Biochemist: The target is an HNH endonuclease signature motif containing protein from Moraxella catarrhalis.

Target sequence: MSIIESTPDLKFLFEYLRYNETKGEFTWIKRPNKNIHLHTRAGTKNSAGYRVISLFGKRYLEHRLAWFYVHGEMPKHEIDHINQIRDDNRISNLRQVTRSENQRNKTRKDSRVDEIGIWWCRRRKRYIAEITLNGKKVYQKSFKDIDEAIQQRKAKALELGFHENHGKTQAQY

Starting minibinder: SEAEIERVMQEFIAGLEGFEKQIVSLRAQMDAVAASPDAGSEAGQARYSELKRQLEEVRAKNKSLIEEYFAWLDAQ

All structures and shifts in binding here are computed predictions, not measurements.

What does E20A+R27E+A34D do in the binder's first helix?

Structural biologist: Originally, E20 forms a salt bridge with target K11 and R27 with target E73, while A34 has no stable contact. Predicted affinity falls sharply. The binder shifts, pairing E27 with target K76 and D34 with target R122, while binder D31 loses its bridge to K76. The new pairs apparently cannot replace the old.

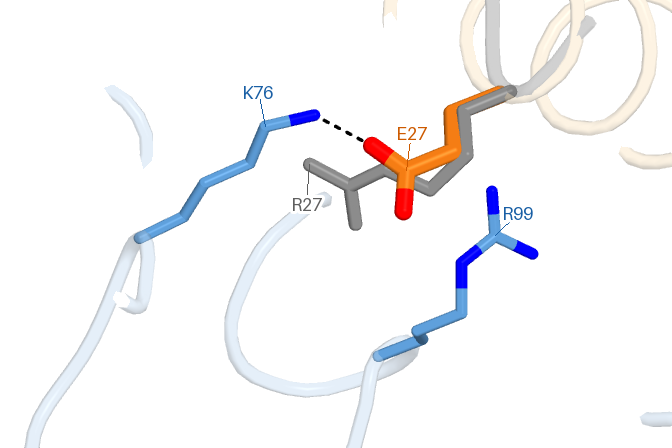
R27E near target K76 and R99, with the old binder overlaid on the new pose, the old side chain gray, the new orange and target residues blue. Here and below, any dashes link polar atoms that lie close in one sampled model; the text goes by what most predictions agree on, which may be fewer bonds.

Biochemist: And R53Y+R59K+F70L, in the second helix?

Structural biologist: R53 has no regular partner, R59 rests against target H71, and F70 against target F14 and R18. The variant suffers a large fall in predicted affinity. It cannot be placed reliably, so contacts offer no explanation.

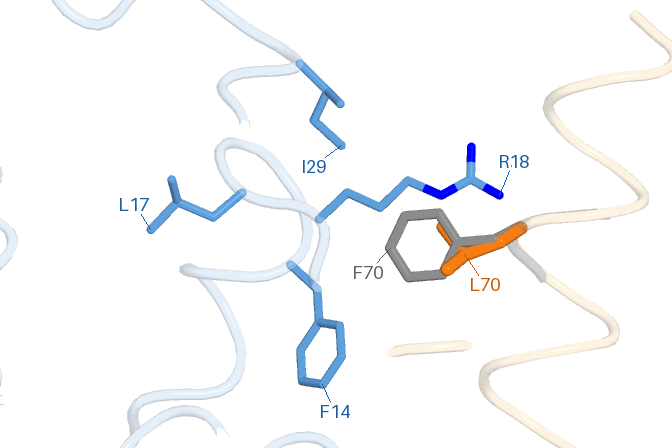
F70L overlaid on the earlier pose, with target F14, L17, R18 and I29.

Biochemist: What about R27Y+R53L+I66A?

Structural biologist: R27 pairs with target E73, R53 is free, and I66, in the second helix, touches target F14. Predicted affinity drops steeply, and no dependable binding arrangement emerges. Losing a salt bridge and hydrophobic bulk together may be responsible.

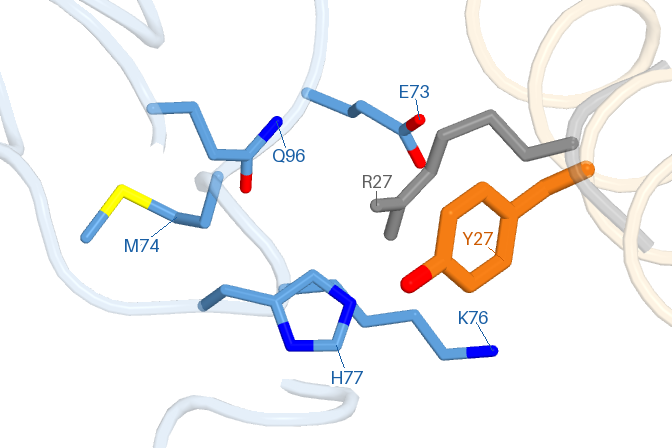
R27Y overlaid on the earlier pose, near target E73, M74 and K76.

Biochemist: How does M9F+S49A+K52F fare?

Structural biologist: M9, in the first helix, meets target E15; S49 and K52, in the second, make no lasting contact. Predicted affinity rises, making this the current lead. In a shifted pose, F9 reaches target F14 as well as E15, and F52 meets target Q172. Either ring may help by burying more surface.

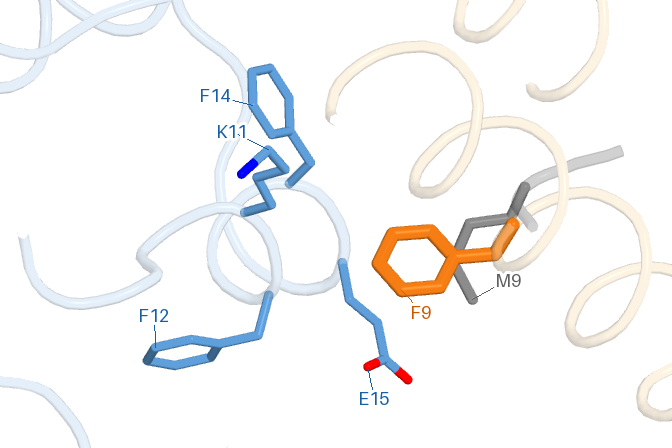
M9F beside target K11, F12, F14 and E15.

Biochemist: From there, what does F9Y+F52Y+R59T do?

Structural biologist: F9 and F52 have those same partners, and R59 now pairs with target E73. Predicted affinity falls a long way. The binder moves, Y9 keeps only target E15, Y52 disengages and T59 just grazes target H71. Lost packing and charge pairing probably both contribute.

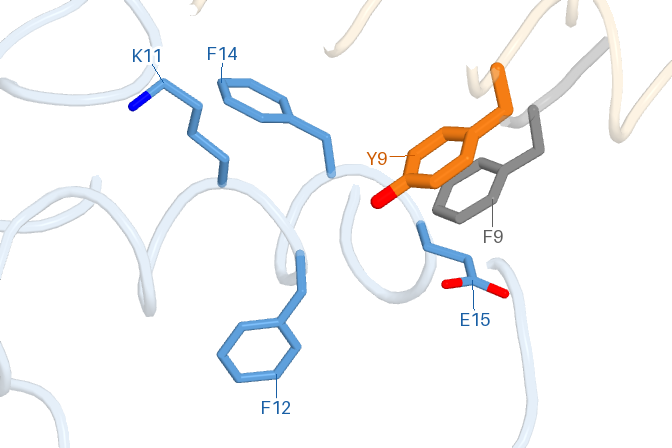
F9Y beside target K11, F12, F14 and E15.

Biochemist: And F9L+A49L+F70L?

Structural biologist: F9 lies against target F14 and E15, F70 against target F14, R18 and I29, and A49 is free. There is a steep fall in predicted affinity, with no trustworthy pose. Leucines may be too small to replace the rings around target F14.

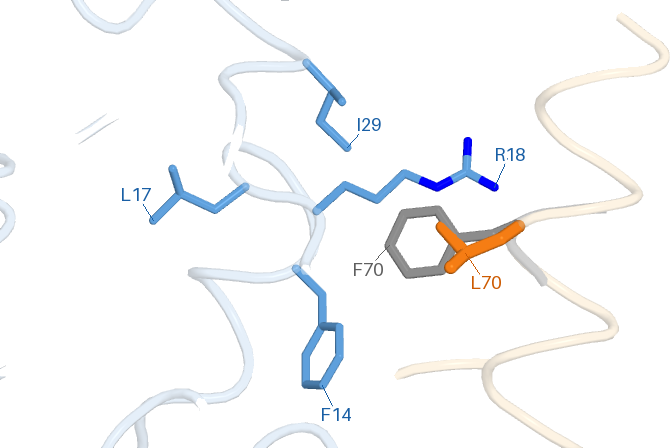
F70L superimposed on the earlier pose, with target F14, L17, R18 and I29.

Biochemist: What happens with F12Y+E17D+Q45E?

Structural biologist: In the first helix, F12 contacts target F14 and E17 brushes target K11; Q45, in the second, has no steady partner. Predicted affinity plunges. The binder's placement is too uncertain to show why.

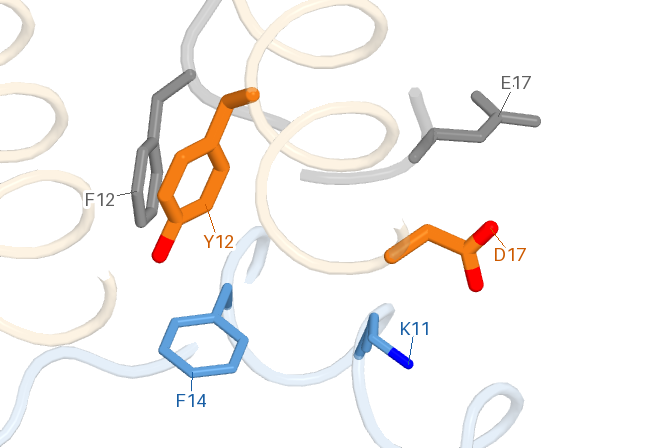
F12Y and E17D with target K11 and F14.

Biochemist: What about F70H alone?

Structural biologist: F70 sits against target F14, R18 and I29. With histidine, predicted affinity falls. H70 keeps the latter two contacts and hydrogen-bonds to the backbone of target F14, but the binder shifts, and neither H70 nor F9 packs against that residue. This patch seems to prefer a nonpolar ring.

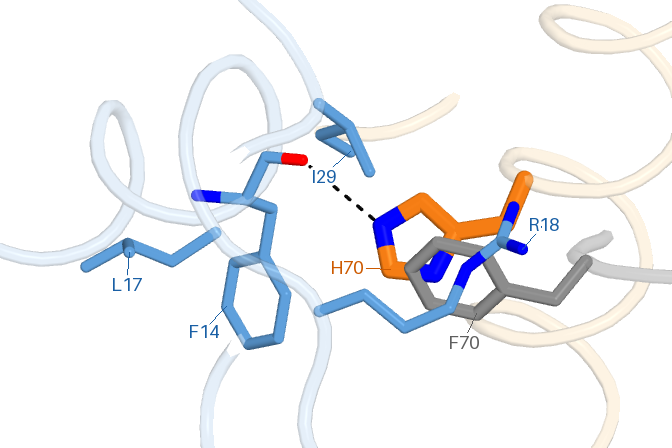
F70H among target F14, L17, R18 and I29.

Biochemist: And E20Q alone?

Structural biologist: E20 forms the salt bridge with target K11. Predicted affinity rises sharply, and this variant becomes the current lead. Q20 settles against target L10, F68 and G72. A neutral amide likely costs less to bury on that largely nonpolar surface than a carboxylate, outweighing the lost bridge.

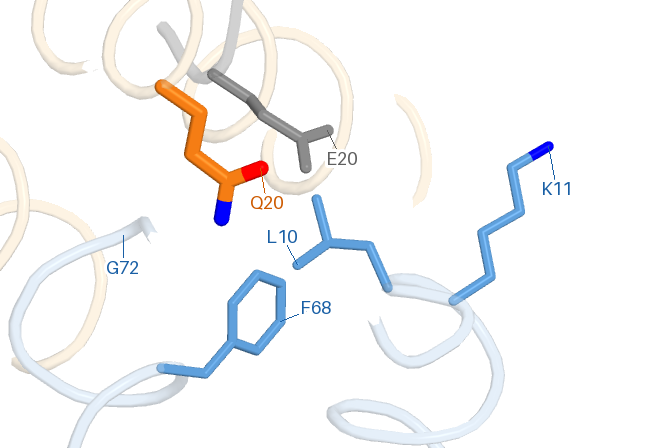
E20Q with target L10, K11, F68 and G72.

Biochemist: How does Q20F+R27F+Q45E compare?

Structural biologist: Q20 occupies that patch, R27 pairs with target E73, and Q45 is free. Predicted affinity goes down. In a shifted pose, F20 spreads over target L10, F14 and V70 through G72, F27 meets target H71 and R123, and E45 pairs with target R124. However, both binder salt bridges to E73 disappear, which may outweigh the added packing.

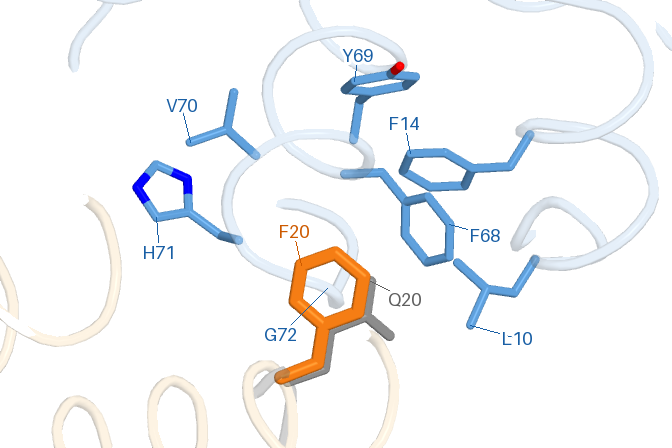
Q20F near target L10, F14, V70, H71 and G72, with the old binder overlaid on the new pose.

Biochemist: What comes of Q10L+L16G+K63I?

Structural biologist: In the first helix, Q10 skims target K11 and L16 covers target L10 and F14; in the second, K63 pairs with target E21. Predicted affinity falls heavily. The binder sits differently, with positions 10 and 16 out of contact and I63 against target E21 without a charge pair. Glycine removes packing and may also destabilize the helix.

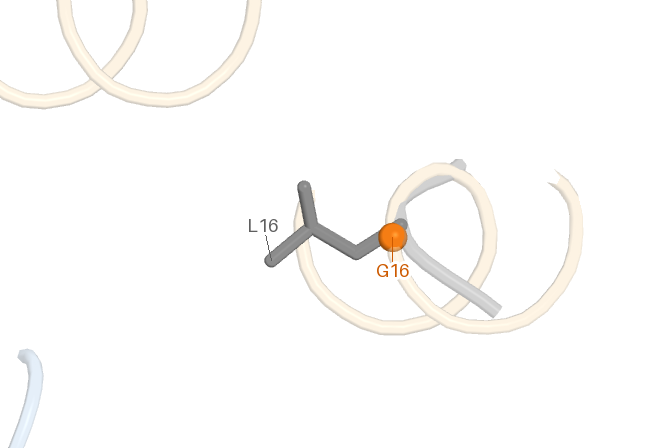
L16G, with the old binder overlaid on the new pose and no target residue close enough to draw.

Biochemist: And F12G+Q20W+F70Q?

Structural biologist: Binder F12 and F70 both touch target F14, while Q20 meets target L10, F68 and G72. The fall in predicted affinity is large, and no convincing pose appears. Stripping two rings from around target F14 is a plausible cause, though tryptophan's bulk could also matter.

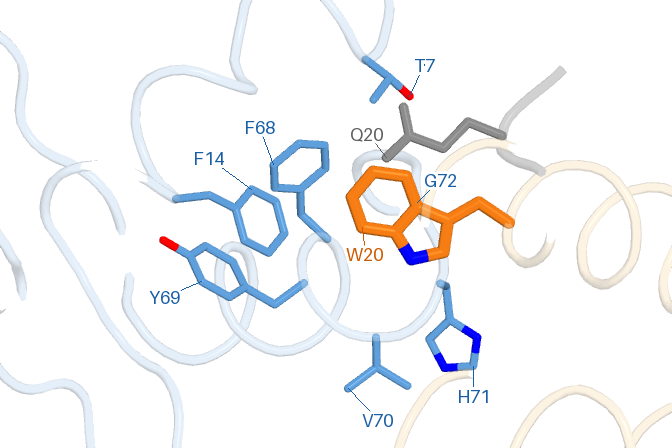
Q20W near target F14, F68, Y69 and G72.

Biochemist: What does L16F+R27F+A49M give?

Structural biologist: L16 contacts target L10 and F14, R27 bridges to target E73, and A49 is free. Predicted affinity drops far below the current lead's. F16 additionally reaches target F68 and G72, F27 lies against target E73 and K76, and M49 finds target H163. But the binder shifts, Q20 leaves target L10, and both bridges to E73 vanish again, probably a poor trade.

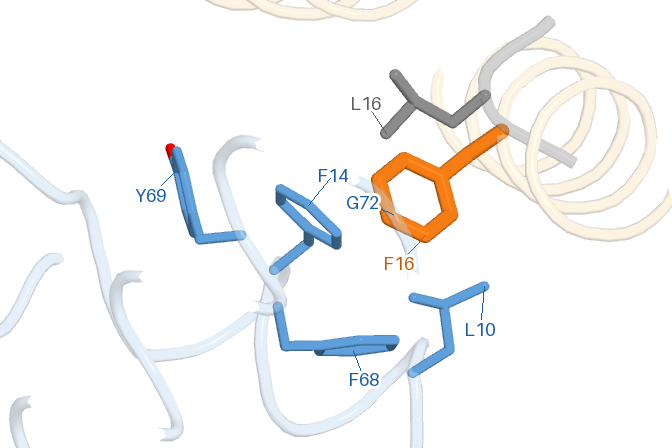
L16F with target L10, F14, F68, Y69 and G72.

Biochemist: How about I13L+D31E+F70M?

Structural biologist: In the first helix, I13 touches target L10 and K11, and D31 pairs with target K76; F70 covers target F14, R18 and I29. Predicted affinity declines. L13 and E31 keep those partners, whereas M70 loses target F14. That makes F70M the likeliest cause, though it is not isolated.

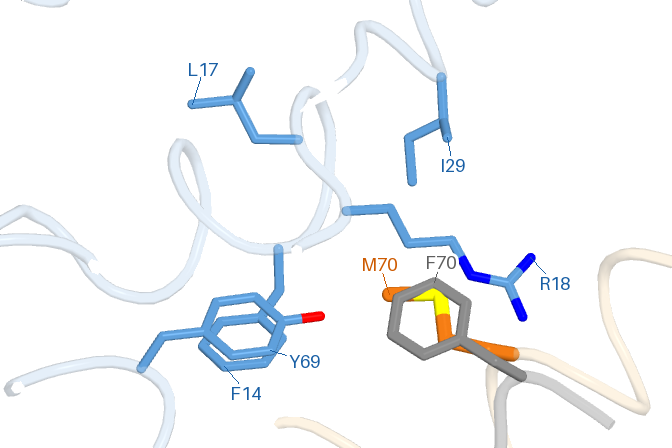
F70M among target F14, R18, I29 and Y69.

Biochemist: And Q10D+L16M+N62R?

Structural biologist: Q10 grazes target K11, L16 contacts target L10 and F14, and N62, in the second helix, only just reaches target Y69 and V70. Predicted affinity rises, so this becomes the current lead. D10 has no stable contact, M16 keeps target F14, and R62 hydrogen-bonds to the backbone of target F68, Y69 and V70. Binder Q20 and R59 also gain hydrogen bonds, to the backbone of target G72 and H71 respectively. Arginine plausibly suits exposed carbonyls where that target helix ends, but the three mutations share the result.

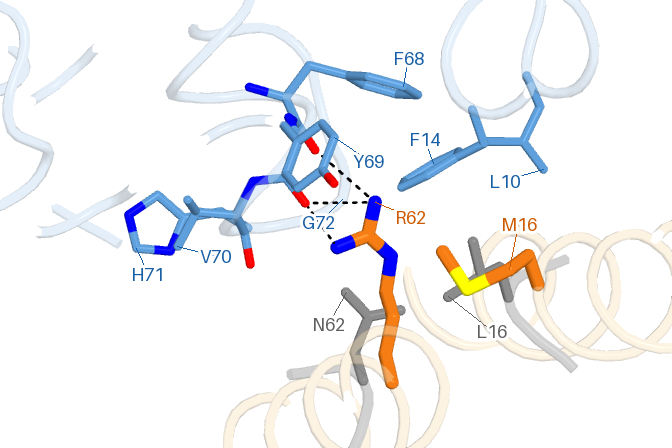
N62R and L16M with target L10, F14, F68, Y69 and V70.

Biochemist: What does R62F do alone?

Structural biologist: R62 makes those backbone hydrogen bonds. On replacing it, predicted affinity falls. F62 rests against target V70 and G72, while binder Q20 and I23 lose their packing against G72. Phenylalanine cannot donate hydrogen bonds, supporting the idea that they matter here.

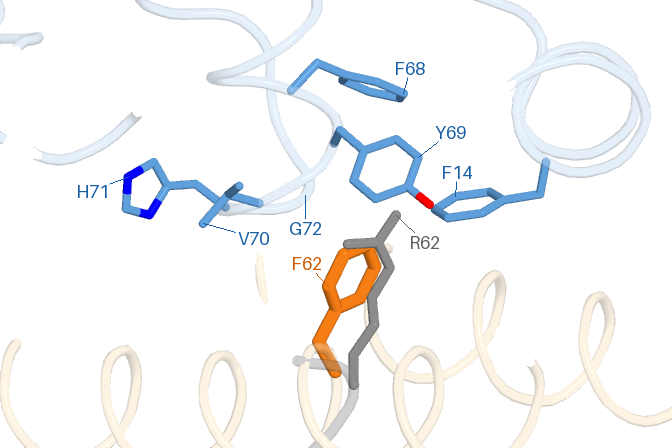
R62F near target F68, Y69, V70 and G72.

Biochemist: And F9M+Q20R+R59Y?

Structural biologist: F9 touches target K11, F14 and E15, Q20 engages target L10 and G72, and R59 holds target H71 and E73. Predicted affinity falls sharply. M9 loses target F14, R20 scarcely reaches target G72, and Y59 lies against target H71 without arginine's hydrogen bond or salt bridge. These losses probably add up.

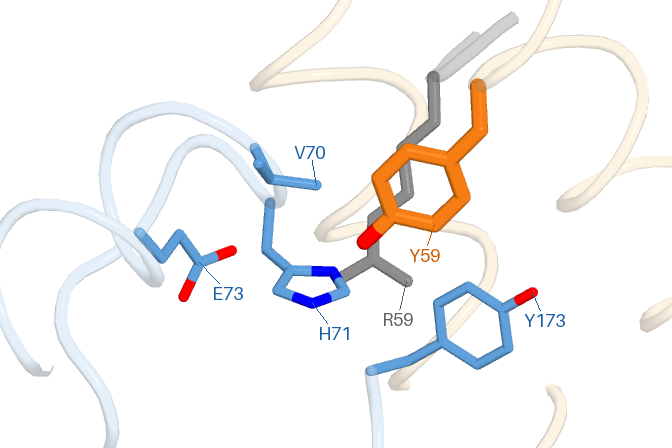
R59Y with target V70, H71, E73 and Y173.

Biochemist: Which design comes out best overall?

Structural biologist: The one carrying M9F+Q10D+L16M+E20Q+S49A+K52F+N62R, whose predicted affinity is far above the starting design's and whose interface is modelled with confidence.

Its sequence: SEAEIERVFDEFIAGMEGFQKQIVSLRAQMDAVAASPDAGSEAGQARYAELFRQLEEVRAKRKSLIEEYFAWLDAQ

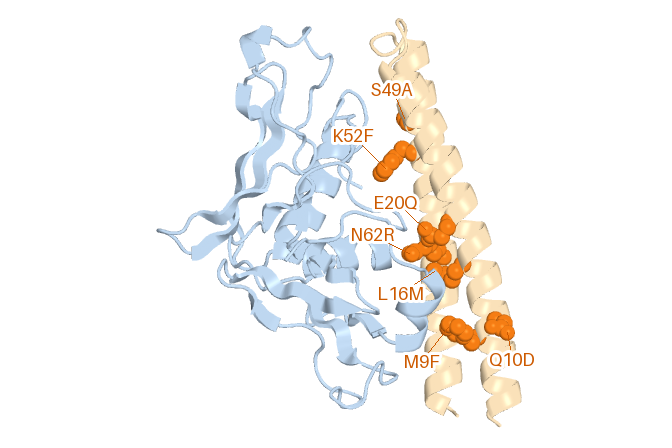
The final complex, with the target pale blue, the binder pale orange and side chains that differ from the start as orange spheres.

Biochemist: So what does this target want from a binder?

Structural biologist: The predictions favor a hydrophobic cluster around target F14, formed by binder F9, F12, M16, I66 and F70. Phenylalanine is best supported at position 70, where histidine alone lowers predicted affinity.

Along target F68 through G72, they favor hydrogen-bonding side chains: neutral glutamine over glutamate at binder position 20, and arginine over phenylalanine at 62. Single mutations support both preferences.

Around these, the best design matches charges, pairing R27 and R59 with target E73, D31 with target K76, K63 with target E21 and D74 with target R18. Further packing comes from I13 against target K11, I23 against target G72 and E73, and F52 against target N165 and Y173.

The predictions argue against smaller or more polar replacements for the rings around target F14, glycine in the first helix, and trading the bridges to target E73 for aromatic bulk, although most of those warnings rest on combined mutations.